# Side-chain recognition between a minibinder and TsaE

The surface covered by this 66-residue minibinder combines an exposed aromatic loop, a short strand and a helical stretch rich in acidic side chains. It belongs to TsaE from Eubacteriales, a protein of tRNA threonylcarbamoyladenosine biosynthesis.

Target sequence: MVNYIFNSKSENDTLSFAKKFASKLNKKDVIVLSGDLGSGKTKFTEGILSFFGLENEISSPTFTIVNEYSKDDIKIYHFDVYRLEDSSEFYEIGGDEYYENGICIIEWGEIIEDALPNDYIKIDFSRNLDDENSRTLNIQSIGSKYDTLVDSCKTF

Starting binder sequence: MTRAEVEELRERIGFDVNFDENGYRRQLRILREMYRFSVTSGRGTERTIDRLAAGILIVEAELAAM

Structure prediction before any mutation:
């Protein structure tokens, strides 16, 4: 099975799921978060950072397009590529060099699709128009590297 | 740089986020790495290199004021 659909009932539900998801991550793992503004990407990122004991200070889209969070041996690179038109500036600044150095969380990663690695985890966030507090997360393994991790989400 | 010059440069390049001291130190390290890569790799355009240089100047000014 290469995908899992999680129906989140609240921001806290999203946060809790993201913490469990983070427990399965290792260096060089790449997670791409897609979905409209307000769809839950930031709360999910907050959950991952929280699992590793990092400050929950996710900033607005930054000038640098990347923030680094580190504690002990863990490095997390949080990308927000919203302001980019395509992958050209991402390549110019060496954005793809970070894939080897830590866990990469990429918000709006569809903008730089051609610069993504062959294997990554894609999470598509959808809002429920009938229930403002609920979200649907479609978690997919792209390539085969993450098939087992994504399948394990069934037991969270 | 004067505060007015910093604010004008921030607006010109779209650097509208503020950090605490540790945050600015992390940004400076990342900006310097990106600047060096853009200059030495053959990938950087003049526009991108100039934006990174401006970001470095802003962050250096903010740290100096702390």
């Amino acid at each position: 099975m290469v995908n899992y659909i999680f129906n989140s009932k609240s921001e806290n539900d999203t946060l809790s799921f993201a913490k469990k998801f983070a427990s399965k991550l290792n260096k060089k793992d790449v997670i791409v978060l897609s979905g409209d503004l307000g769809s839950g990407k930031t709360k999910f990122t907050e959950g991952i950072l929280s699992f590793f004991g990092l400050e929950n200070e996710i900033s607005s889209p930054t000038f640098t397009i990347v923030n680094e969070y580190s504690k002990d041996d863990i490095k997390i690179y949080h990308f927000d590529v919203y302001r980019l038109e395509d992958s050209s500036e991402f390549y110019e600044i060496g954005g793809d060099e970070y894939y080897e150095n830590g866990i990469c969380i990429i918000e709006w990663g569809e903008i730089i699709e051609d610069a993504l690695p062959n294997d990554y985890i894609k999470i598509d966030f959808s809002r429920n128009l009938d229930d403002e507090n609920s979200r649907t997360l479609n978690i997919q393994s792209i390539g085969s590297k993450y098939d087992t991790l994504v399948d394990s989400c069934k037991t969270f | 740089m004067t505060r007015a010059e910093v604010e004008e440069l921030r607006e010109r390049i779209g650097f509208d986020v503020n950090f605490d001291e540790n945050g600015y130190r992390r940004q400076l390290r990342i900006l310097r790495e990106m600047y060096r890569f853009s200059v030495t790799s053959g990938r950087g355009t003049e526009r991108t290199i100039d934006r990174l240089a401006a970001g470095i100047l802003i962050v250096e000014a903010e740290l100096a004021a702390m």

On the target, the loop carries F63 and T64, the strand runs from V66 to E68, and the acidic stretch includes E89, E92, D96 and E97 around Y91 and I93. Each variant was made from the running best and compared with it. All structures and binding effects were computed, and none was tested by experiment.

## S38L

Binder S38, in helix 2, formed a hydrogen bond to the backbone of target E92. Its mutation to leucine was predicted to be a large loss for binding. No reliable bound arrangement emerged. Leucine cannot make that bond, and its bulk probably fitted poorly so close to the target backbone.

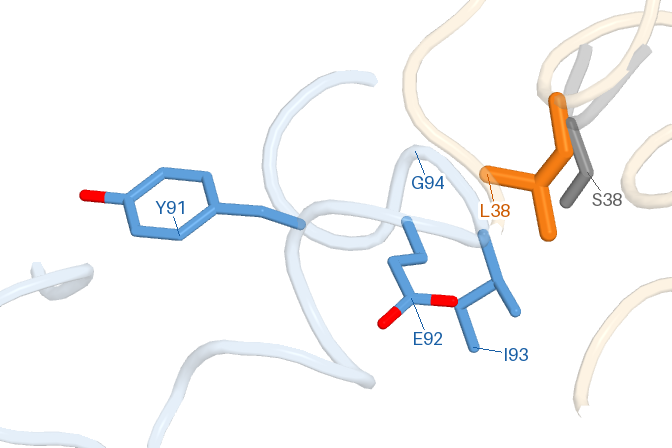
S38L overlaid on the earlier pose near target Y91, E92, I93 and G94, with the old side chain gray, the new one orange and target residues blue. Here and below, any dashes link polar atoms that lie close in one sampled model; only those that persist from model to model count as bonds in the text.

## R43S

Binder R43, in the loop between helices 2 and 3, lay against target Y91, hydrogen-bonded to its backbone and formed a salt bridge with D96. For this binder, R43S was predicted to hinder binding severely. The complex could not be modeled with confidence, plausibly because serine has neither the reach nor the charge for those interactions.

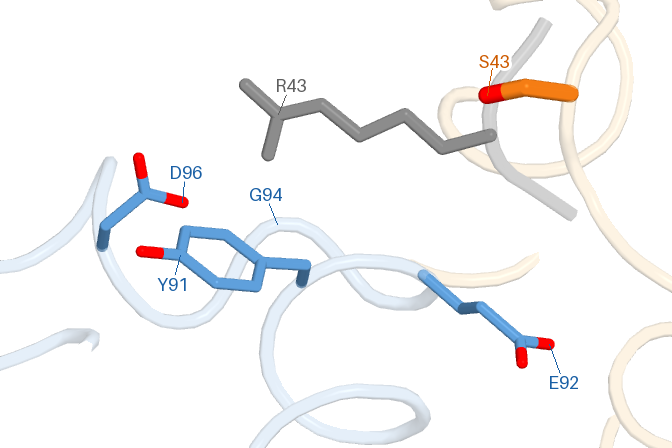
R43S overlaid on the earlier pose near target Y91, E92, G94 and D96.

## R43M

The same arginine, with its links to target Y91 and D96, was next changed to methionine. The binder's predicted hold on the target was weaker. M43 still rested on Y91, but the hydrogen bond and salt bridge disappeared, as did contacts from binder I30 to target N67 and binder L31 to target F63. A long nonpolar chain apparently replaced only part of what arginine supplied.

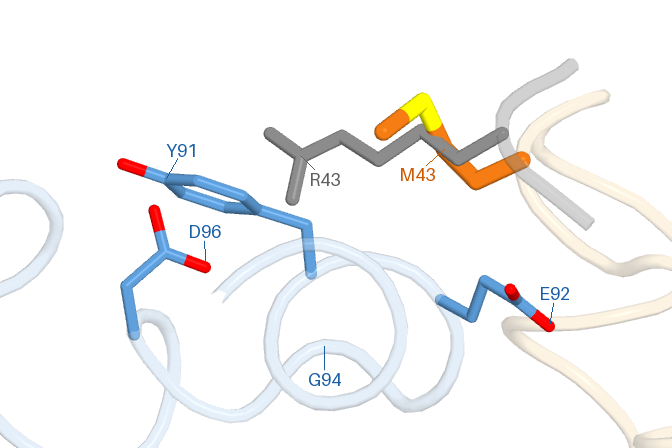
R43M beside target Y91, E92, G94 and D96.

## M34L

Binder M34, in helix 2, sat against target T64 and I93. The prediction for M34L was enhanced binding, and the variant became the running best. Leucine kept both contacts and added target V66, while binder R43 gained packing against target E92 and a salt bridge to E97. The branched, less flexible side chain may have filled this largely nonpolar patch more snugly.

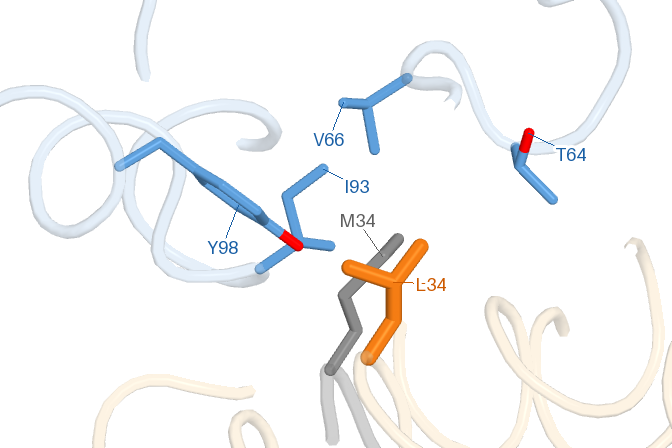
M34L among target T64, V66, I93 and Y98.

## R51Y

In the M34L design, binder R51 of helix 3 packed against target F63, hydrogen-bonded to its backbone and paired with E89, despite lying near the positive R83. R51Y was a large predicted loss for binding. Tyrosine preserved both F63 interactions and packed against R83, but gave up the salt bridge. Although binder R47 now paired with target E89, binder R43 lost target E97. The charge at position 51 seemed to be worth more than relief from repulsion.

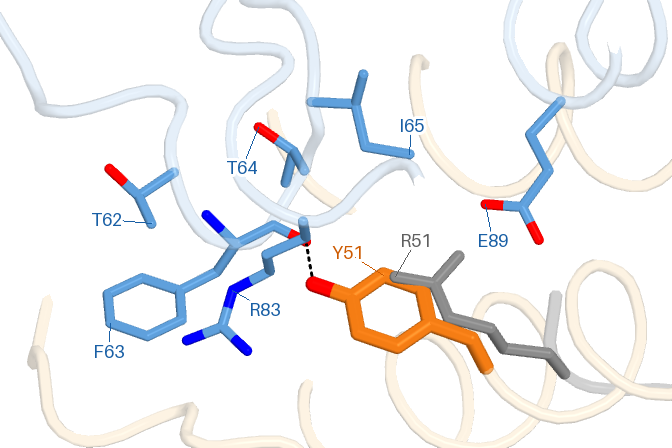
R51Y near target F63, R83 and E89 and their neighbors.

## T48K

Binder T48, in helix 3, touched target E92 and hydrogen-bonded to it. For this binder, T48K was expected to hinder binding. Lysine formed salt bridges with target E85 and E89, and the binder adopted a different pose. Those new charge pairs apparently did not compensate for abandoning the short-range fit to E92.

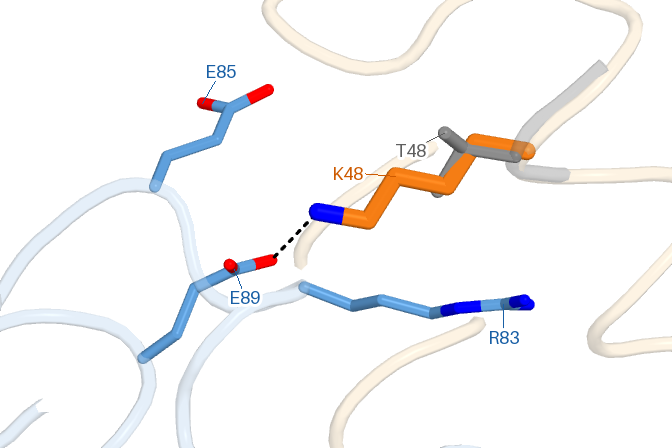
T48K near target R83, E85 and E89, with the old binder overlaid on the new pose.

## T48I

Isoleucine was then tried in place of the same threonine, the partner of target E92. In this variant, the modeled hold was much weaker. I48 leaned on target E89 instead, and binder contacts with target T62, F63 and T64 thinned. Isoleucine shares threonine's branching but lacks its hydroxyl, so both mutations here pointed to the value of the E92 hydrogen bond.

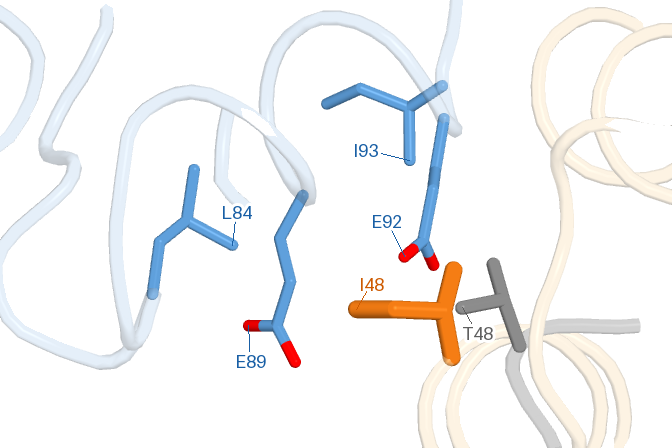
T48I near target L84, E89, E92 and I93.

## I30D

Binder I30, in helix 2, rested against target T64 and N67. The predicted effect of I30D was sharply reduced binding. Aspartate hydrogen-bonded to the backbone of target E68 but brought its charge close to that residue's carboxylate, and binder R29 lost its salt bridge to E68. Repulsion and lost packing probably outweighed the new bond.

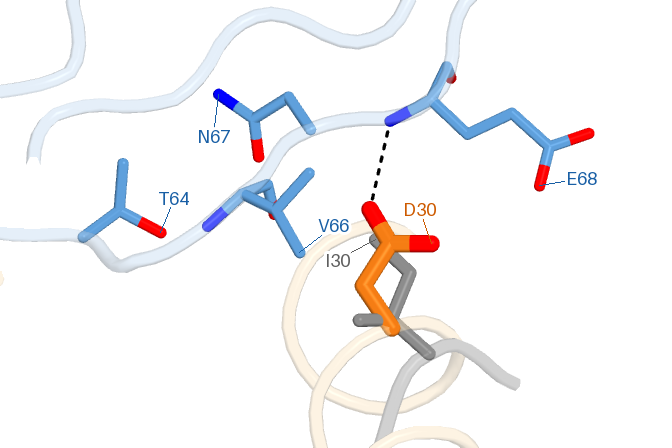
I30D beside target T64, V66, N67 and E68.

## L31V

Binder L31, also in helix 2, contacted target F63 and T64. L31V was predicted to be roughly binding-neutral and was not carried forward. The shorter valine kept T64 and let go of F63, which suggests that this particular contact with the ring was dispensable.

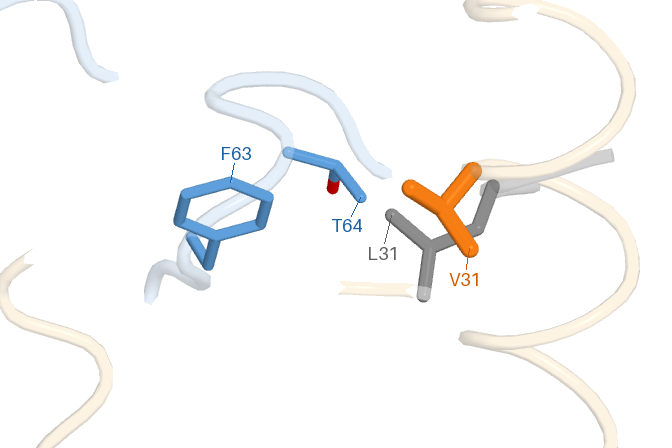
L31V beside target F63 and T64.

## G14K

Binder G14, in the loop after helix 1, only grazed target F63. For this binder, G14K was computed to hinder binding greatly. Lysine found no stable partner, the pose shifted, and binder F15 and V17 lost target F63 and T62, respectively. The loop may have depended on glycine's small size or backbone freedom.

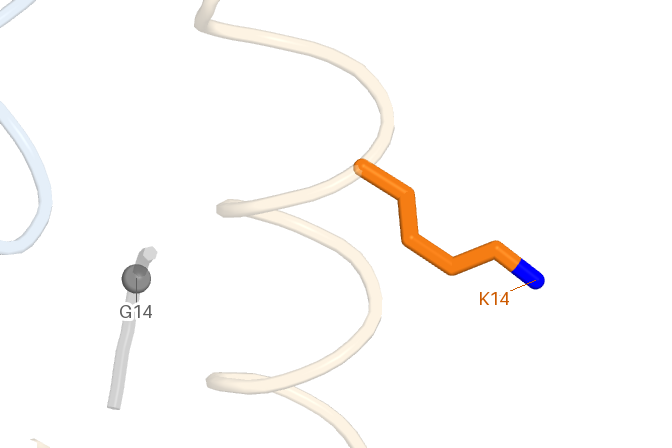
G14K with the old binder overlaid on the new pose and no target residue near enough to draw.

## R43D

In the running best, binder R43 engaged target Y91 and E92 and formed salt bridges with both D96 and E97. In the R43D variant, the predicted hold was far weaker. No dependable pose was found, consistent with a short, negative side chain facing the carboxylates that arginine had attracted.

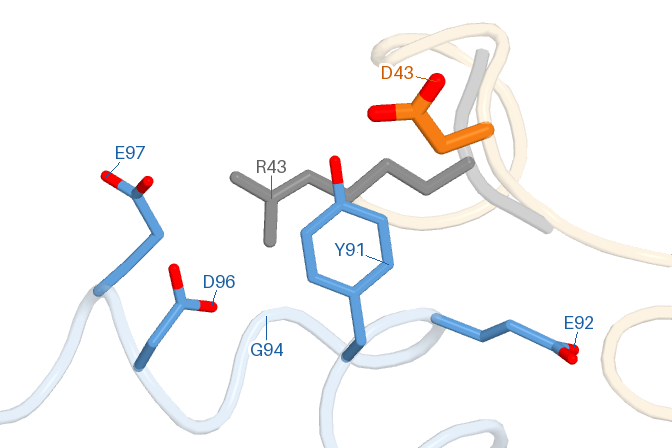
R43D overlaid on the earlier pose near target Y91, E92, G94, D96 and E97.

## Q27D

Binder Q27, in helix 2, had hydrogen-bonded to target T64 and N67 in the starting design but only brushed them in the running best. The prediction for Q27D was greatly reduced binding. Aspartate packed against T64, while binder F37 lost target E92 and binder R51 lost its packing on target F63. The local contacts do not readily explain so large an effect.

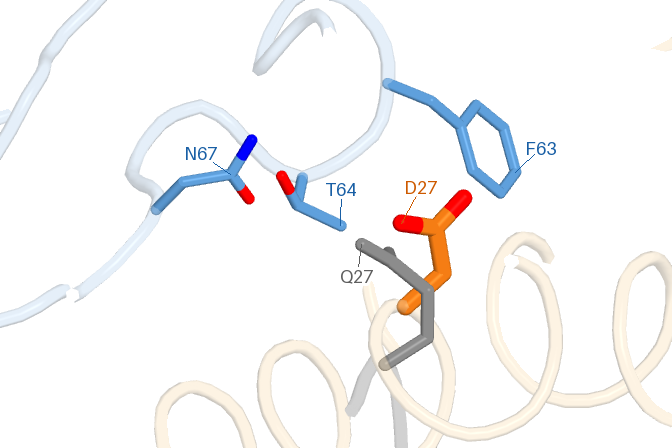
Q27D near target F63, T64 and N67.

## G55T

Binder G55, in helix 3, made only glancing contact with target F63. G55T was a predicted loss for binding. Threonine packed against the ring, but binder V17, I30 and L31 lost contacts with target T62, T64 and F63, respectively. The added bulk may have nudged the target loop away from its other partners.

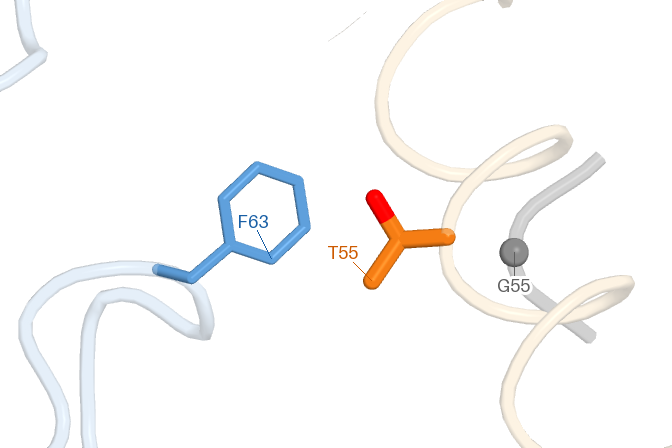
G55T beside target F63.

## R43E

Glutamate was next placed at binder position 43, where arginine spanned target Y91, E92, D96 and E97. For this binder, R43E was predicted to hinder binding severely. As with aspartate, modeling gave no convincing complex. Extra length apparently could not offset a negative charge in such acidic surroundings.

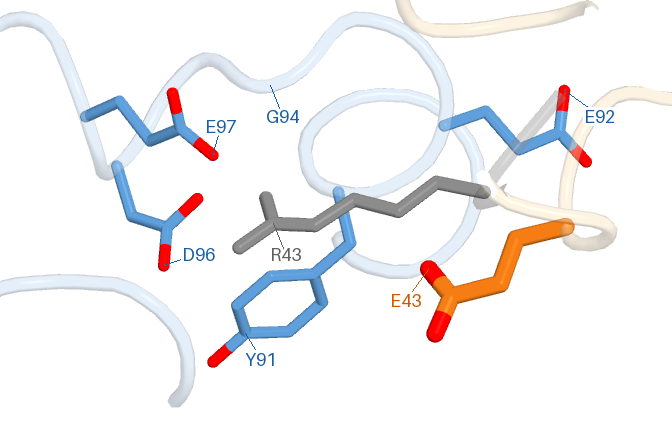
R43E near target Y91, E92, G94, D96 and E97.

## F37H

Binder F37, in helix 2, lay across target E92, I93, G94 and E97. In the F37H variant, the computed hold was much weaker, and the binder could not be placed reliably. Histidine's smaller, more polar ring was probably a poor substitute for a broad hydrophobic face.

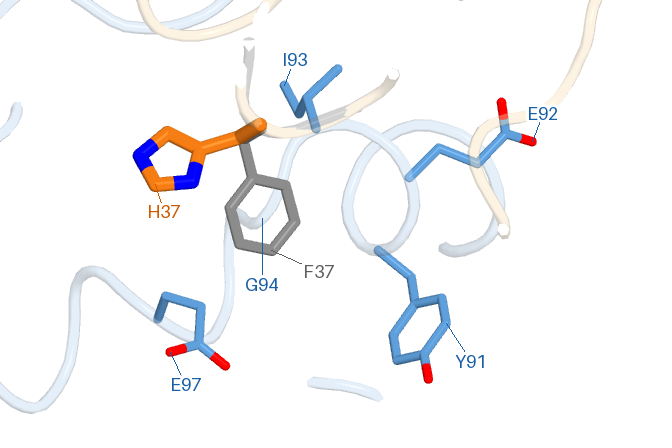
F37H overlaid on the earlier pose near target Y91, E92, I93, G94 and E97.

## L34R

Binder L34 occupied the patch formed by target T64, V66 and I93. The predicted result of L34R was reduced binding. Arginine packed against I93 and Y98 and hydrogen-bonded to Y98 and the I93 backbone, but it left T64 and V66. Filling the patch with a compact nonpolar group seemed more valuable than these polar bonds.

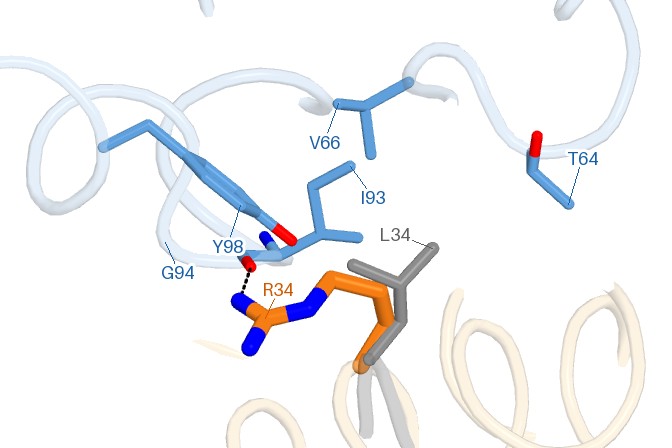
L34R among target T64, V66, I93, G94 and Y98.

## R26N

Binder R26, in helix 2, lightly touched target E57 and S59. R26N was a predicted gain for binding, and the variant became the running best, retaining M34L. Asparagine merely skimmed target E68, and binder V17 lost target T62. These contacts do not account for the improvement.

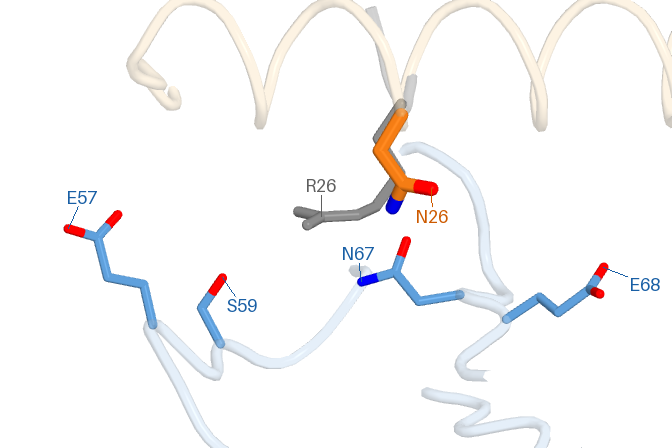
R26N near target E57, S59, N67 and E68.

## G14W

With M34L and R26N in place, binder G14, still at the fringe of target F63, was changed to tryptophan. For this binder, G14W was expected to hinder binding greatly. The indole scarcely reached target F63 and R83, the pose shifted, and binder L31 and R51 lost their packing on F63. As with lysine, a large side chain appeared to unsettle the fit.

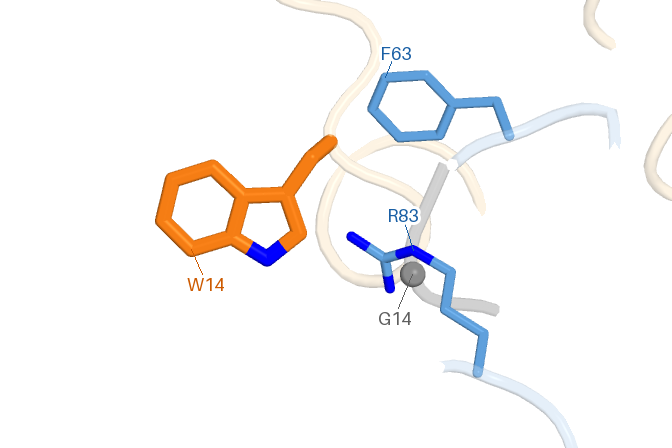
G14W near target F63 and R83, with the old binder overlaid on the new pose.

## S38L with M34L and R26N

Binder S38, still bonded to the backbone of target E92, was again replaced by leucine. The predicted hold was far weaker, and once more no trustworthy pose emerged. The apparent need for a small polar residue here had persisted through the other changes.

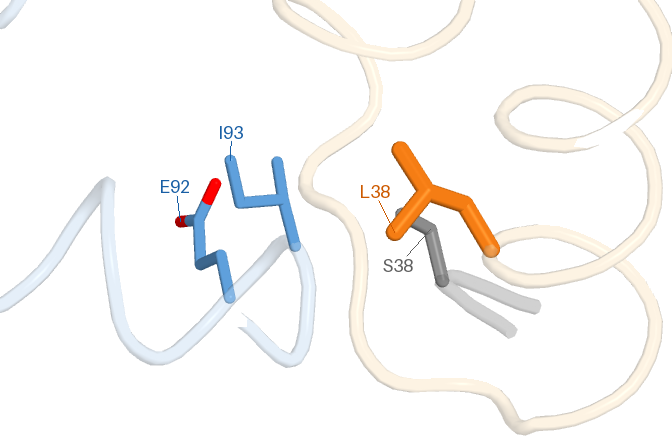
S38L beside target E92 and I93.

## What TsaE asks of a binder

The best design overall carried M34L and R26N. It was predicted to bind better than the starting design, with a confidently modeled interface.

Final binder sequence: MTRAEVEELRERIGFDVNFDENGYRNQLRILRELYRFSVTSGRGTERTIDRLAAGILIVEAELAAM

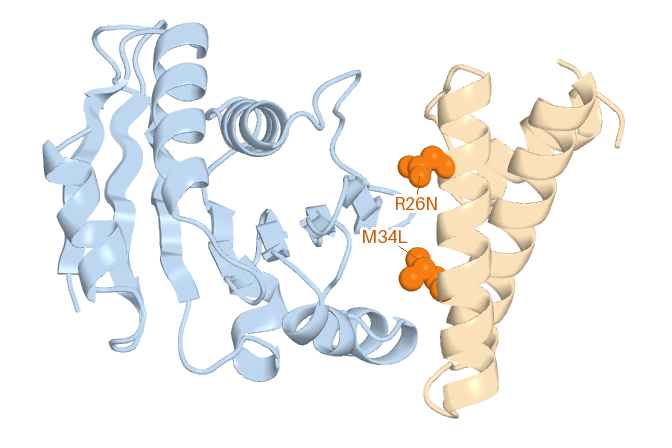
The final complex, with the target pale blue, the binder pale orange and the side chains that differ from the start shown as orange spheres.

The predictions favored a hydrophobic center in helix 2 of the binder: leucine at 34 against target T64, V66 and I93, phenylalanine at 37 across the target's E92 to G94 segment, and isoleucine at 30 beside target T64 and N67. Position 31 tolerated valine, and asparagine was preferred to arginine at 26 for reasons that remained unclear.

Around that center, they favored precisely placed polar groups. Binder S38 and T48 supplied small hydroxyl-bearing side chains to target E92, binder R43 reached target Y91, D96 and E97, and binder R51 linked the target's F63 backbone with E89.

The models argued against acidic residues at binder positions 27, 30 and 43, against replacing the hydroxyls at 38 and 48 with larger groups, and against adding bulk at glycines 14 and 55. New contacts alone were a poor guide, since several variants gained hydrogen bonds or salt bridges while their predicted binding fell.